Student: The target is a SnoaL-like domain-containing protein with this sequence: MTPKEILCQWVDAFNNADVETISELYDDNAINHQVANEPVIGKEAIKKMFEQDFSFPEMVCIVENIFEDGQWAILEWRAPLGLRGCGFFQIVNNKIIFQRGYWDKLSFLKQHNLPIE

The starting design is a 93-residue minibinder: SGYRRMIDEELKRLARELSKALRELAPYLNEEERYFVEVYLEFFKEAYERGNTQLLTYGFAKRIKKWAESLKDKGSERVLELLDKFIEVVKRR

The predicted pose of the binder on its target:
């Protein structure tokens, strides 16, 4: 499967809040680094992260663009209230081995009416 | 394709009805619960205004239903009725 095909499966599983399906897209030693936070290391830790994330209503991915280059698929996304971001997914042997996400933590705090301090 | 279009149009119709029901529920909700409403309204708006119905998934509908069930004491019955219809339609897609 191409990296883009794996990313499309990831988006579908994410939007279905399907923890089992989305976690199986990751290599056992995968790293998911949302740069606003500490890296999440290993498939089991990533699965627990999704279990927690899917309790929040804004955890919905609206695809703006998907690009592909070599082993990488790149997702430009937005959330329902206007937060935007991008994710870089490195695919090897049909598994995500590394993921890096960029999104604006300041905008996130404002949307949740949280102090910046 | 005709069948799929008919399903998509029904989902858009239900999304519009759900949006109305959520707005009617909102005055009885606390701040955190109103935040959920705000997110769900934008999500449904994406579907009926921009045609993005692939986001209207079975998993998403079940998440909203679980949330709405916790709000029966605040009058979420109409939202729940519409979600049951929504779930039955999305299963046919």
């Amino acid at each position: 499967m191409t990296p883009k095909e794996i990313l499309c499966q990831w988006v579908d599983a994410f939007n279905n809040a399907d923890v089992e399906t989305i976690s199986e897209l990751y290599d056992d030693n995968a790293i998911n680094h949302q740069v606003a936070n500490e890296p999440v290391i290993g498939k089991e830790a990533i699965k627990k992260m999704f279990e927690q994330d899917f309790s929040f209503p804004e955890m919905v991915c609206i695809v703006e663009n998907i690009f592909e280059d070599g082993q990488w698929a790149i997702l430009e996304w937005r959330a329902p209230l206007g937060l935007r971001g991008c994710g870089f997914f490195q695919i090897v042997n049909n598994k995500i081995i590394f993921q890096r996400g960029y999104w604006d933590k300041l905008s996130f705090l404002k949307q949740h009416n949280l102090p910046i301090e | 394709s005709g069948y799929r279009r008919m399903i998509d149009e029904e989902l858009k119709r239900l999304a519009r009805e759900l949006s109305k029901a959520l707005r009617e529920l909102a005055p009885y909700l606390n701040e955190e619960e109103r935040y959920f409403v705000e997110v769900y309204l934008e999500f449904f708006k994406e579907a009926y205004e921009r045609g993005n119905t692939q986001l209207l998934t079975y998993g998403f509908a079940k998440r909203i239903k679980k949330w709405a069930e916790s709000l029966k004491d605040k009058g979420s019955e109409r939202v729940l009725e519409l979600l049951d219809k929504f779930i039955e339609v999305v299963k046919r897609r």

How does it sit on the target?

Tutor: Every structure and outcome here reflects a computed view of the interface, not a laboratory measurement. The binder's second helix lays Y35, F36, E38, V39, Y40, E42 and F43 across target loops carrying P57, E58, V60, P80 and L81. Further along, binder E46 forms a salt bridge with target R78. The binder's next loop and third helix supply hydrogen bonds: T57 to target N15, G59 to target N16, and R63 to the backbone of target F54, F56 and M59.

This is our first working design. Each variant makes replacements in the working design and takes over if it ranks higher.

Student: Binder E46 touches target I62 as well as R78, and G59 bonds to target N16 through its backbone. How would you rate E to D at position 46 together with G to S at position 59?

Tutor: Very harmful to predicted binding, with no reliable placement of the binder. The shorter aspartate may struggle to reach target R78, or serine may crowd target N16, but their effects cannot be separated.

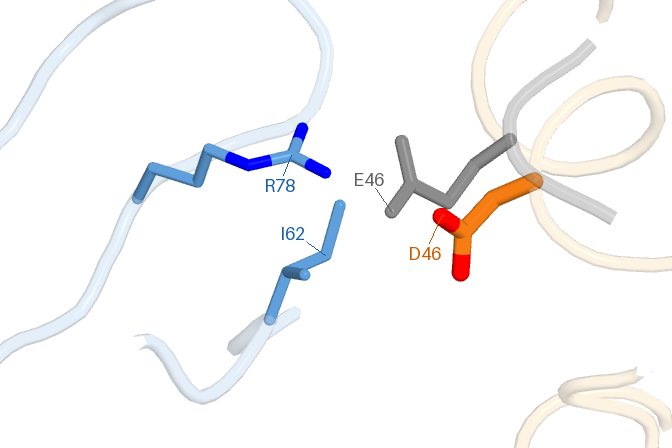
E to D at position 46 beside target I62 and R78, with the old side chain gray, the new one orange and target residues blue. Dashes in these pictures mark polar contacts in a single prediction; only those that persist from model to model count as bonds in the text.

Student: Binder F36 rests against target P57. Does F to H at position 36 improve or worsen binding?

Tutor: It improves predicted binding, so H36 joins the working design. Histidine still meets target P57, while binder Y35 gains contact with target E58 and binder R63 loses target A17 and M59. A smaller, more polar ring may let the helix settle differently against the loop.

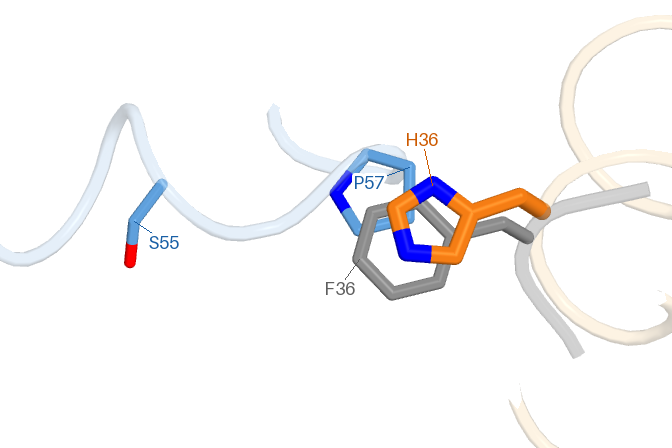
F to H at position 36, with target S55 and P57.

Student: Binder V39 nestles among target P57, E58, P80 and L81. Does V to S at position 39 weaken or strengthen the association?

Tutor: It weakens the modelled association, and V39 stays. Serine reaches only target P57 and L81. This largely nonpolar hollow probably suits valine's branched hydrocarbon better than a small hydroxyl.

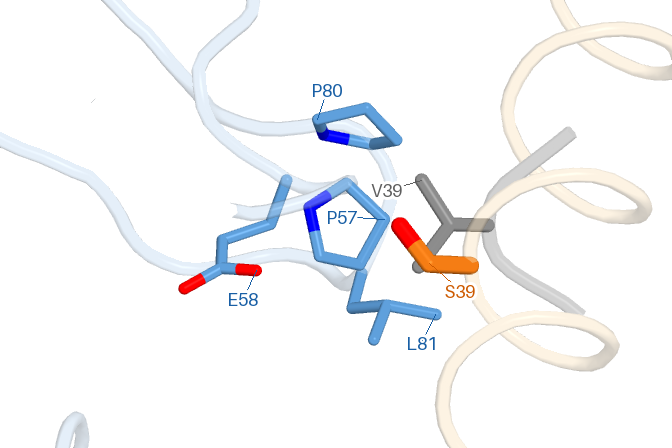
V to S at position 39, with target P57, E58, P80 and L81.

Student: In the binder's loop, N52 grazes target I62, while T57 hydrogen-bonds to target N16 and the backbone of N15. What happens with N to L at position 52 plus T to I at position 57?

Tutor: Predicted binding drops sharply, so neither is kept. Neither new residue holds a steady target contact. Binder G59 loses its bond to target N16 and F43 leaves target V60, although binder K62 and R63 gain contacts. Isoleucine lacks threonine's hydroxyl, which could explain the lost bonds at 57, but either replacement may contribute.

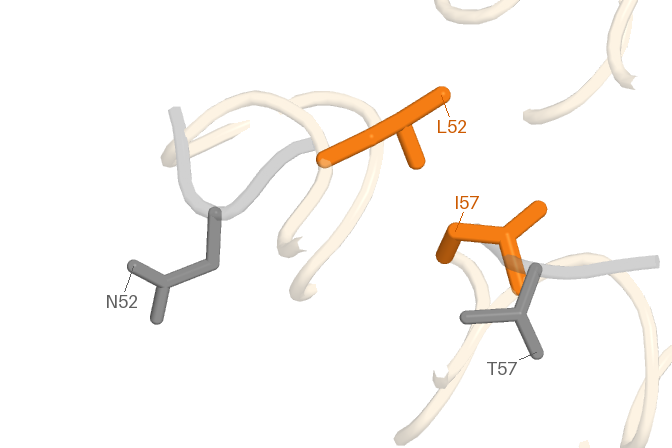
T to I at position 57 and N to L at position 52, with the old binder laid onto the new pose.

Student: Binder F86, in the fourth helix, has no lasting contact with the target. How would you rate F to L at position 86?

Tutor: Beneficial, according to the prediction, and L86 is carried forward. Leucine also stays clear of the target, but binder T57 now packs against target N15. A change in the binder's own packing may be passed on to that loop.

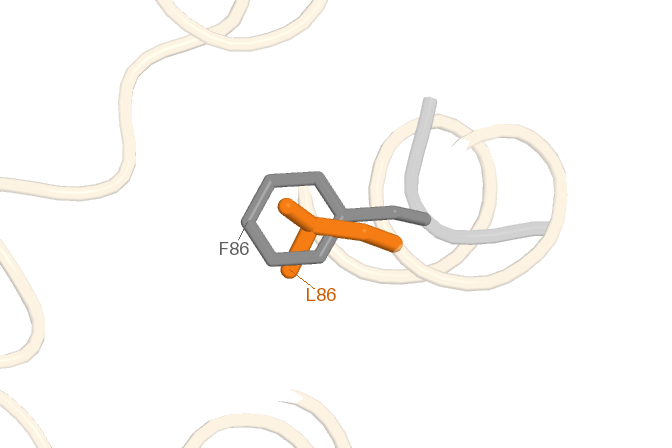
F to L at position 86 of the binder.

Student: Binder H36 lies against target P57. Can you tell me whether H to W at position 36 improves or worsens binding?

Tutor: It greatly worsens predicted binding, so H36 remains. Tryptophan reaches target S55 as well as P57, but binder R63 loses its bond to target F54, and T57 its packing against target N15. The bulky ring may push the partners out of register. Of these three rings, the smallest fares best.

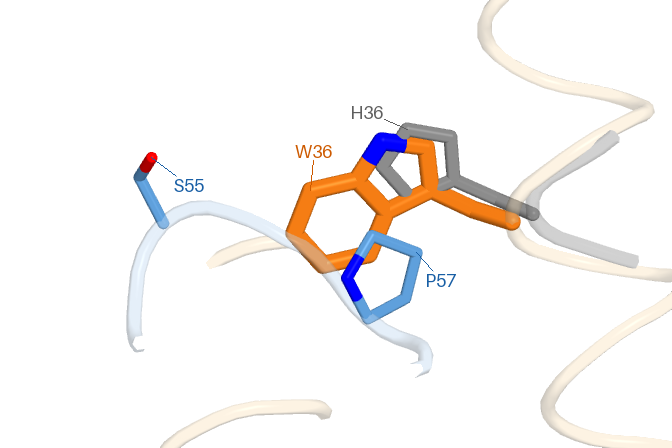
H to W at position 36, with target S55 and P57.

Student: Binder Y58 only brushes target N16. Does Y to T at position 58 weaken or strengthen the association?

Tutor: It is predicted to weaken it, and Y58 stays. Threonine brushes the same residue, but binder T57 stops packing against target N15. Tyrosine may help support the start of the third helix.

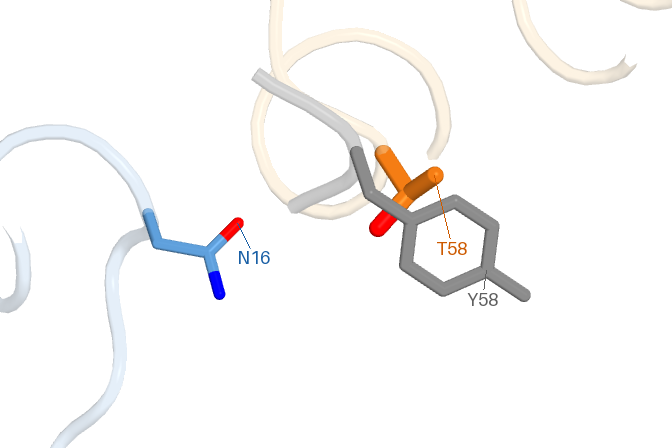
Y to T at position 58, with target N16.

Student: Binder G59 has that backbone hydrogen bond to target N16. What happens with G to T at position 59?

Tutor: Binding is expected to fall steeply. Threonine presses against target N16 without the bond, binder T57 lets go of target N15, and Y35 loses target P57. Having no side chain probably lets glycine bring the backbone close enough to bond.

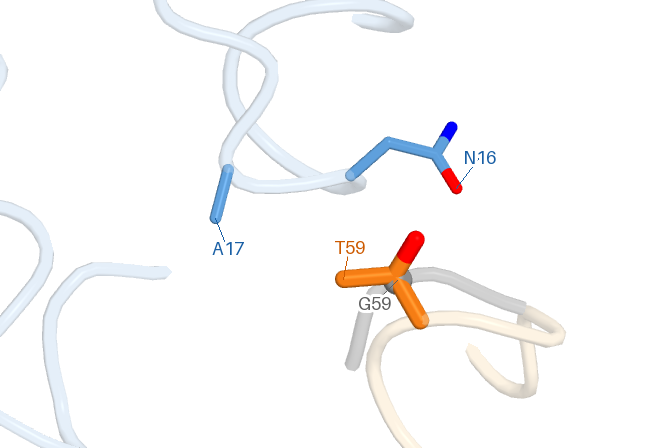
G to T at position 59, with target N16 and A17.

Student: Starting from the same bonded glycine, how would you rate G to Q at position 59?

Tutor: Very harmful in the prediction. Glutamine also trades the bond for packing against target N16, while binder T57 loses target N15 and F60 loses target V60. A more flexible side chain apparently does not relieve the crowding.

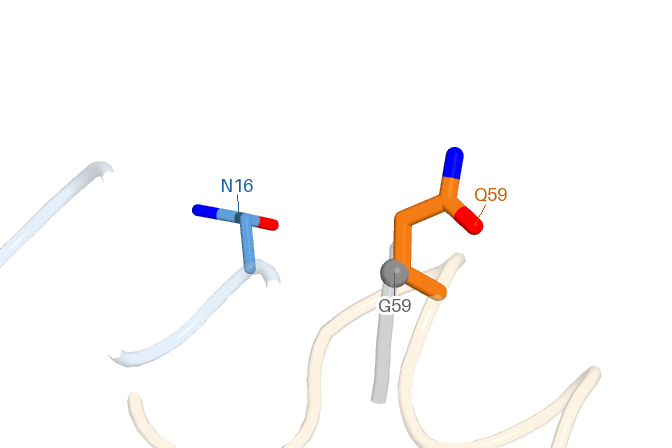
G to Q at position 59, with target N16.

Student: And does G to E at position 59, at that same contact with target N16, improve or worsen binding?

Tutor: It worsens predicted binding severely, so G59 stays. Glutamate touches target N16 without the backbone bond, and packing against target N15 and V60 disappears. Neutral and charged replacements fare alike, which points to a lack of room.

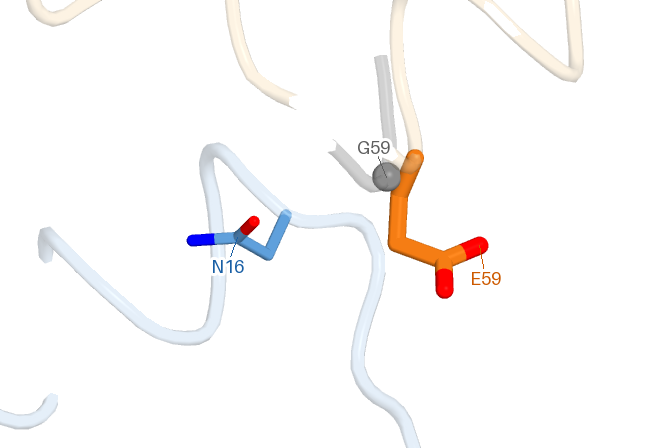
G to E at position 59, with target N16.

Student: Binder E38 leans on target L81, and V39 fills the hollow beside it. Does E to R at position 38 with V to E at position 39 weaken or strengthen the association?

Tutor: It greatly weakens the computed association, and both are dropped. No dependable pose emerges from which to read contacts. Putting a charge among nonpolar residues and next to target E58 is a plausible cost at position 39, though this pair does not isolate it.

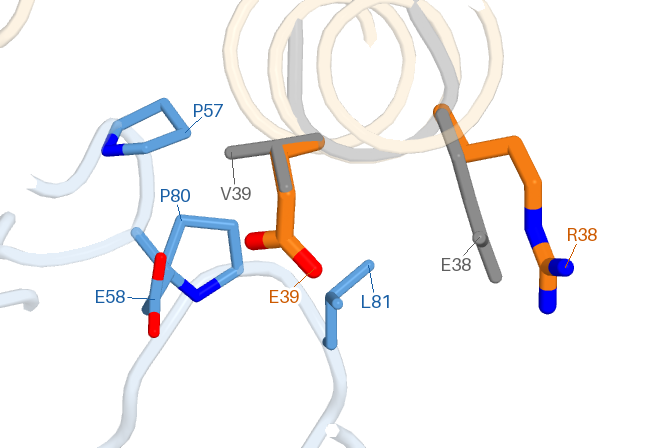
V to E at position 39 and E to R at position 38, laid onto the earlier design's pose, with target P57, E58, P80 and L81.

Student: Binder N52 makes only glancing contact with target I62. What happens with N to V at position 52?

Tutor: Predicted binding goes down a long way. Valine has no stable target contact, and binder T57 loses its packing against target N15. Asparagine tolerates backbone shapes that branched valine resists, so it may be shaping the binder's loop.

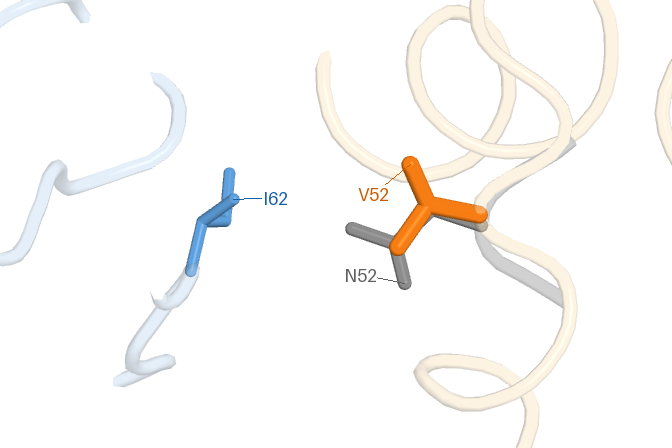
N to V at position 52, with target I62.

Student: Binder Y35 packs against target P57, E58 and L81 and hydrogen-bonds to E58 and H112. Binder E46 meets target I62 and R78. How would you rate Y to Q at position 35 with E to V at position 46?

Tutor: Very harmful, the prediction suggests, and neither is kept. The binder's position becomes uncertain. The pair removes an aromatic ring at one end of the helix's contact strip and the salt bridge's charge at the other, and either loss could matter.

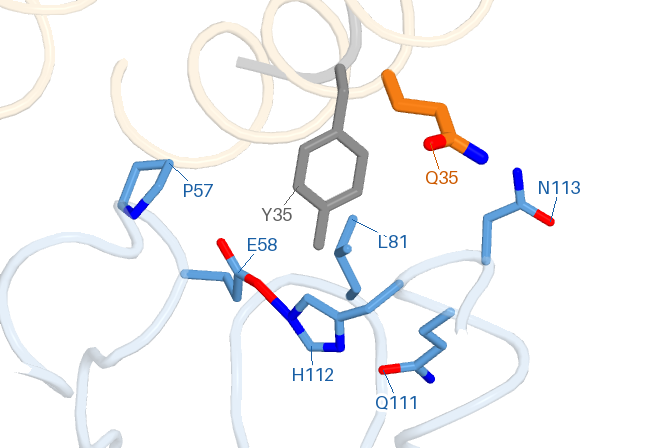
Y to Q at position 35, with target P57, E58, L81, Q111, H112 and N113.

Student: Binder L83, in the fourth helix, makes no steady contact with the target. Does L to V at position 83 weaken or strengthen the association?

Tutor: It weakens the predicted association, so L83 stays. The contacts are unchanged and do not explain it. Valine may support the helix or its packing less well.

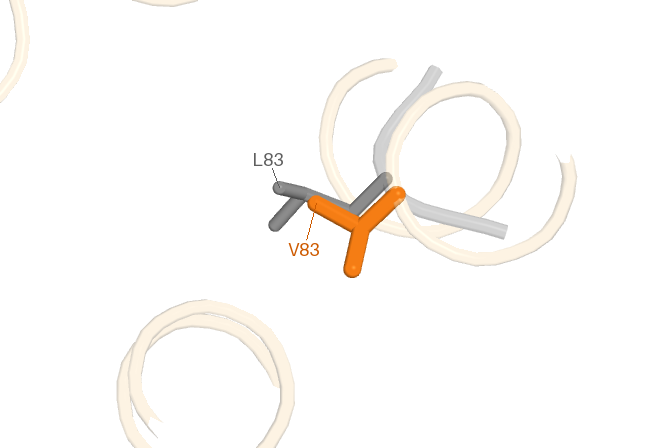
L to V at position 83 of the binder.

Student: Back at binder N52, which skims target I62, what happens with N to E at position 52?

Tutor: Binding is expected to go down, and N52 is retained. Glutamate finds no steady partner, and other contacts hold. With both a nonpolar and a charged replacement ranking lower, a role for asparagine in the loop's shape remains plausible.

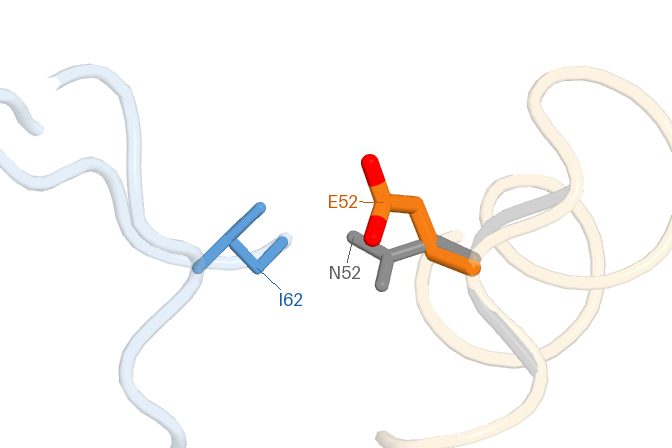
N to E at position 52, with target I62.

Student: Binder L14, in the first helix, has no regular target contact, while E38 lies against target L81. How would you rate L to I at position 14 with E to K at position 38?

Tutor: Beneficial in the prediction, and both enter the working design. I14 stays off the target and K38 still meets target L81, so the contacts offer no explanation. Lysine's long hydrocarbon stem may suit leucine, or isoleucine may adjust the binder's core, but neither can take the credit alone.

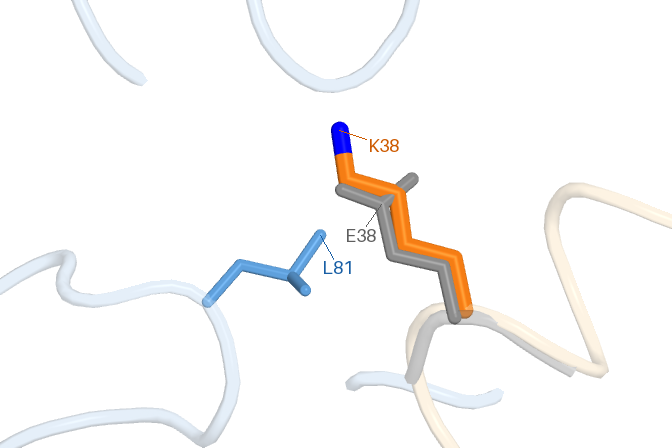
E to K at position 38, with target L81.

Student: Binder F43 currently packs against target V60. Does F to V at position 43 improve or worsen binding?

Tutor: It greatly improves predicted binding, and V43 is kept. Valine touches both target V60 and P80, regaining a contact that phenylalanine has in the starting design. A compact nonpolar side chain probably fits between these loops more comfortably than a large ring.

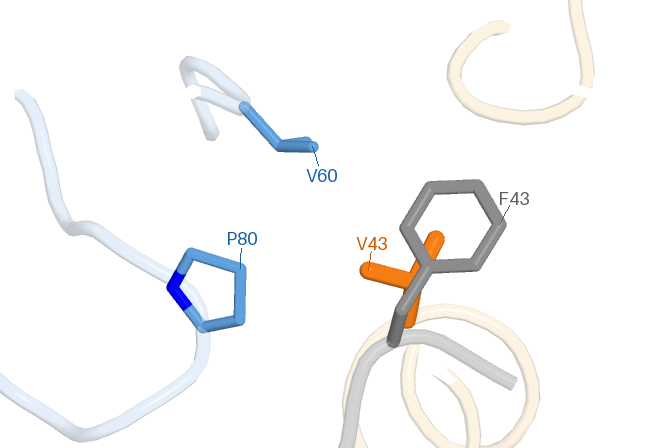
F to V at position 43, with target V60 and P80.

Student: Which design ranks best overall?

Tutor: That last variant, which carries I14, H36, K38, V43 and L86. It ranks far above the start, and its interface is predicted with confidence. Its sequence is: SGYRRMIDEELKRIARELSKALRELAPYLNEEERYHVKVYLEVFKEAYERGNTQLLTYGFAKRIKKWAESLKDKGSERVLELLDKLIEVVKRR

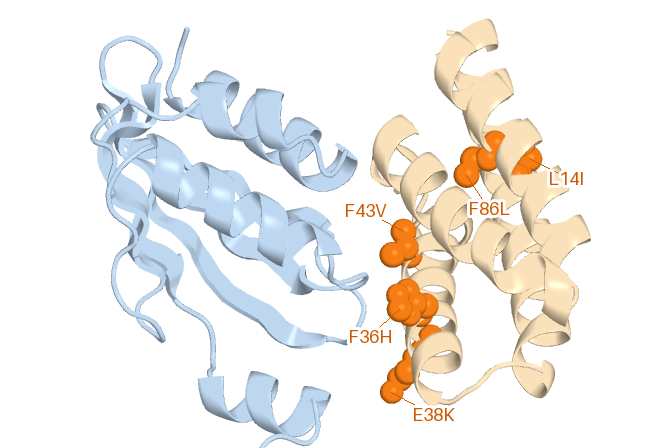
The whole final complex, with the target pale blue, the binder pale orange and side chains that differ from the start as orange spheres.

Student: So what does this target want from a binder?

Tutor: The predictions favor a helix with compact nonpolar side chains, V39 and V43, against the patch formed by target P57, V60, P80 and L81. They prefer a modest ring, H36, beside target P57, and glycine at binder position 59, whose backbone bonds to target N16. Binder N52, Y58, L83 and L86 are favored despite little or no contact, perhaps as structural support.

The best design also keeps binder Y35 bonded to target E58 and H112, acidic E46 paired with target R78, and T57 and R63 bonded to the target's backbone, although no variant tests any of these alone. Binder K38 and I14 are supported only as a pair.

In the binder, the predictions argue against adding a side chain at 59, placing a bulky ring at 36 or 43, making 39 polar, or replacing the loop asparagine at 52 just because it hardly meets the target.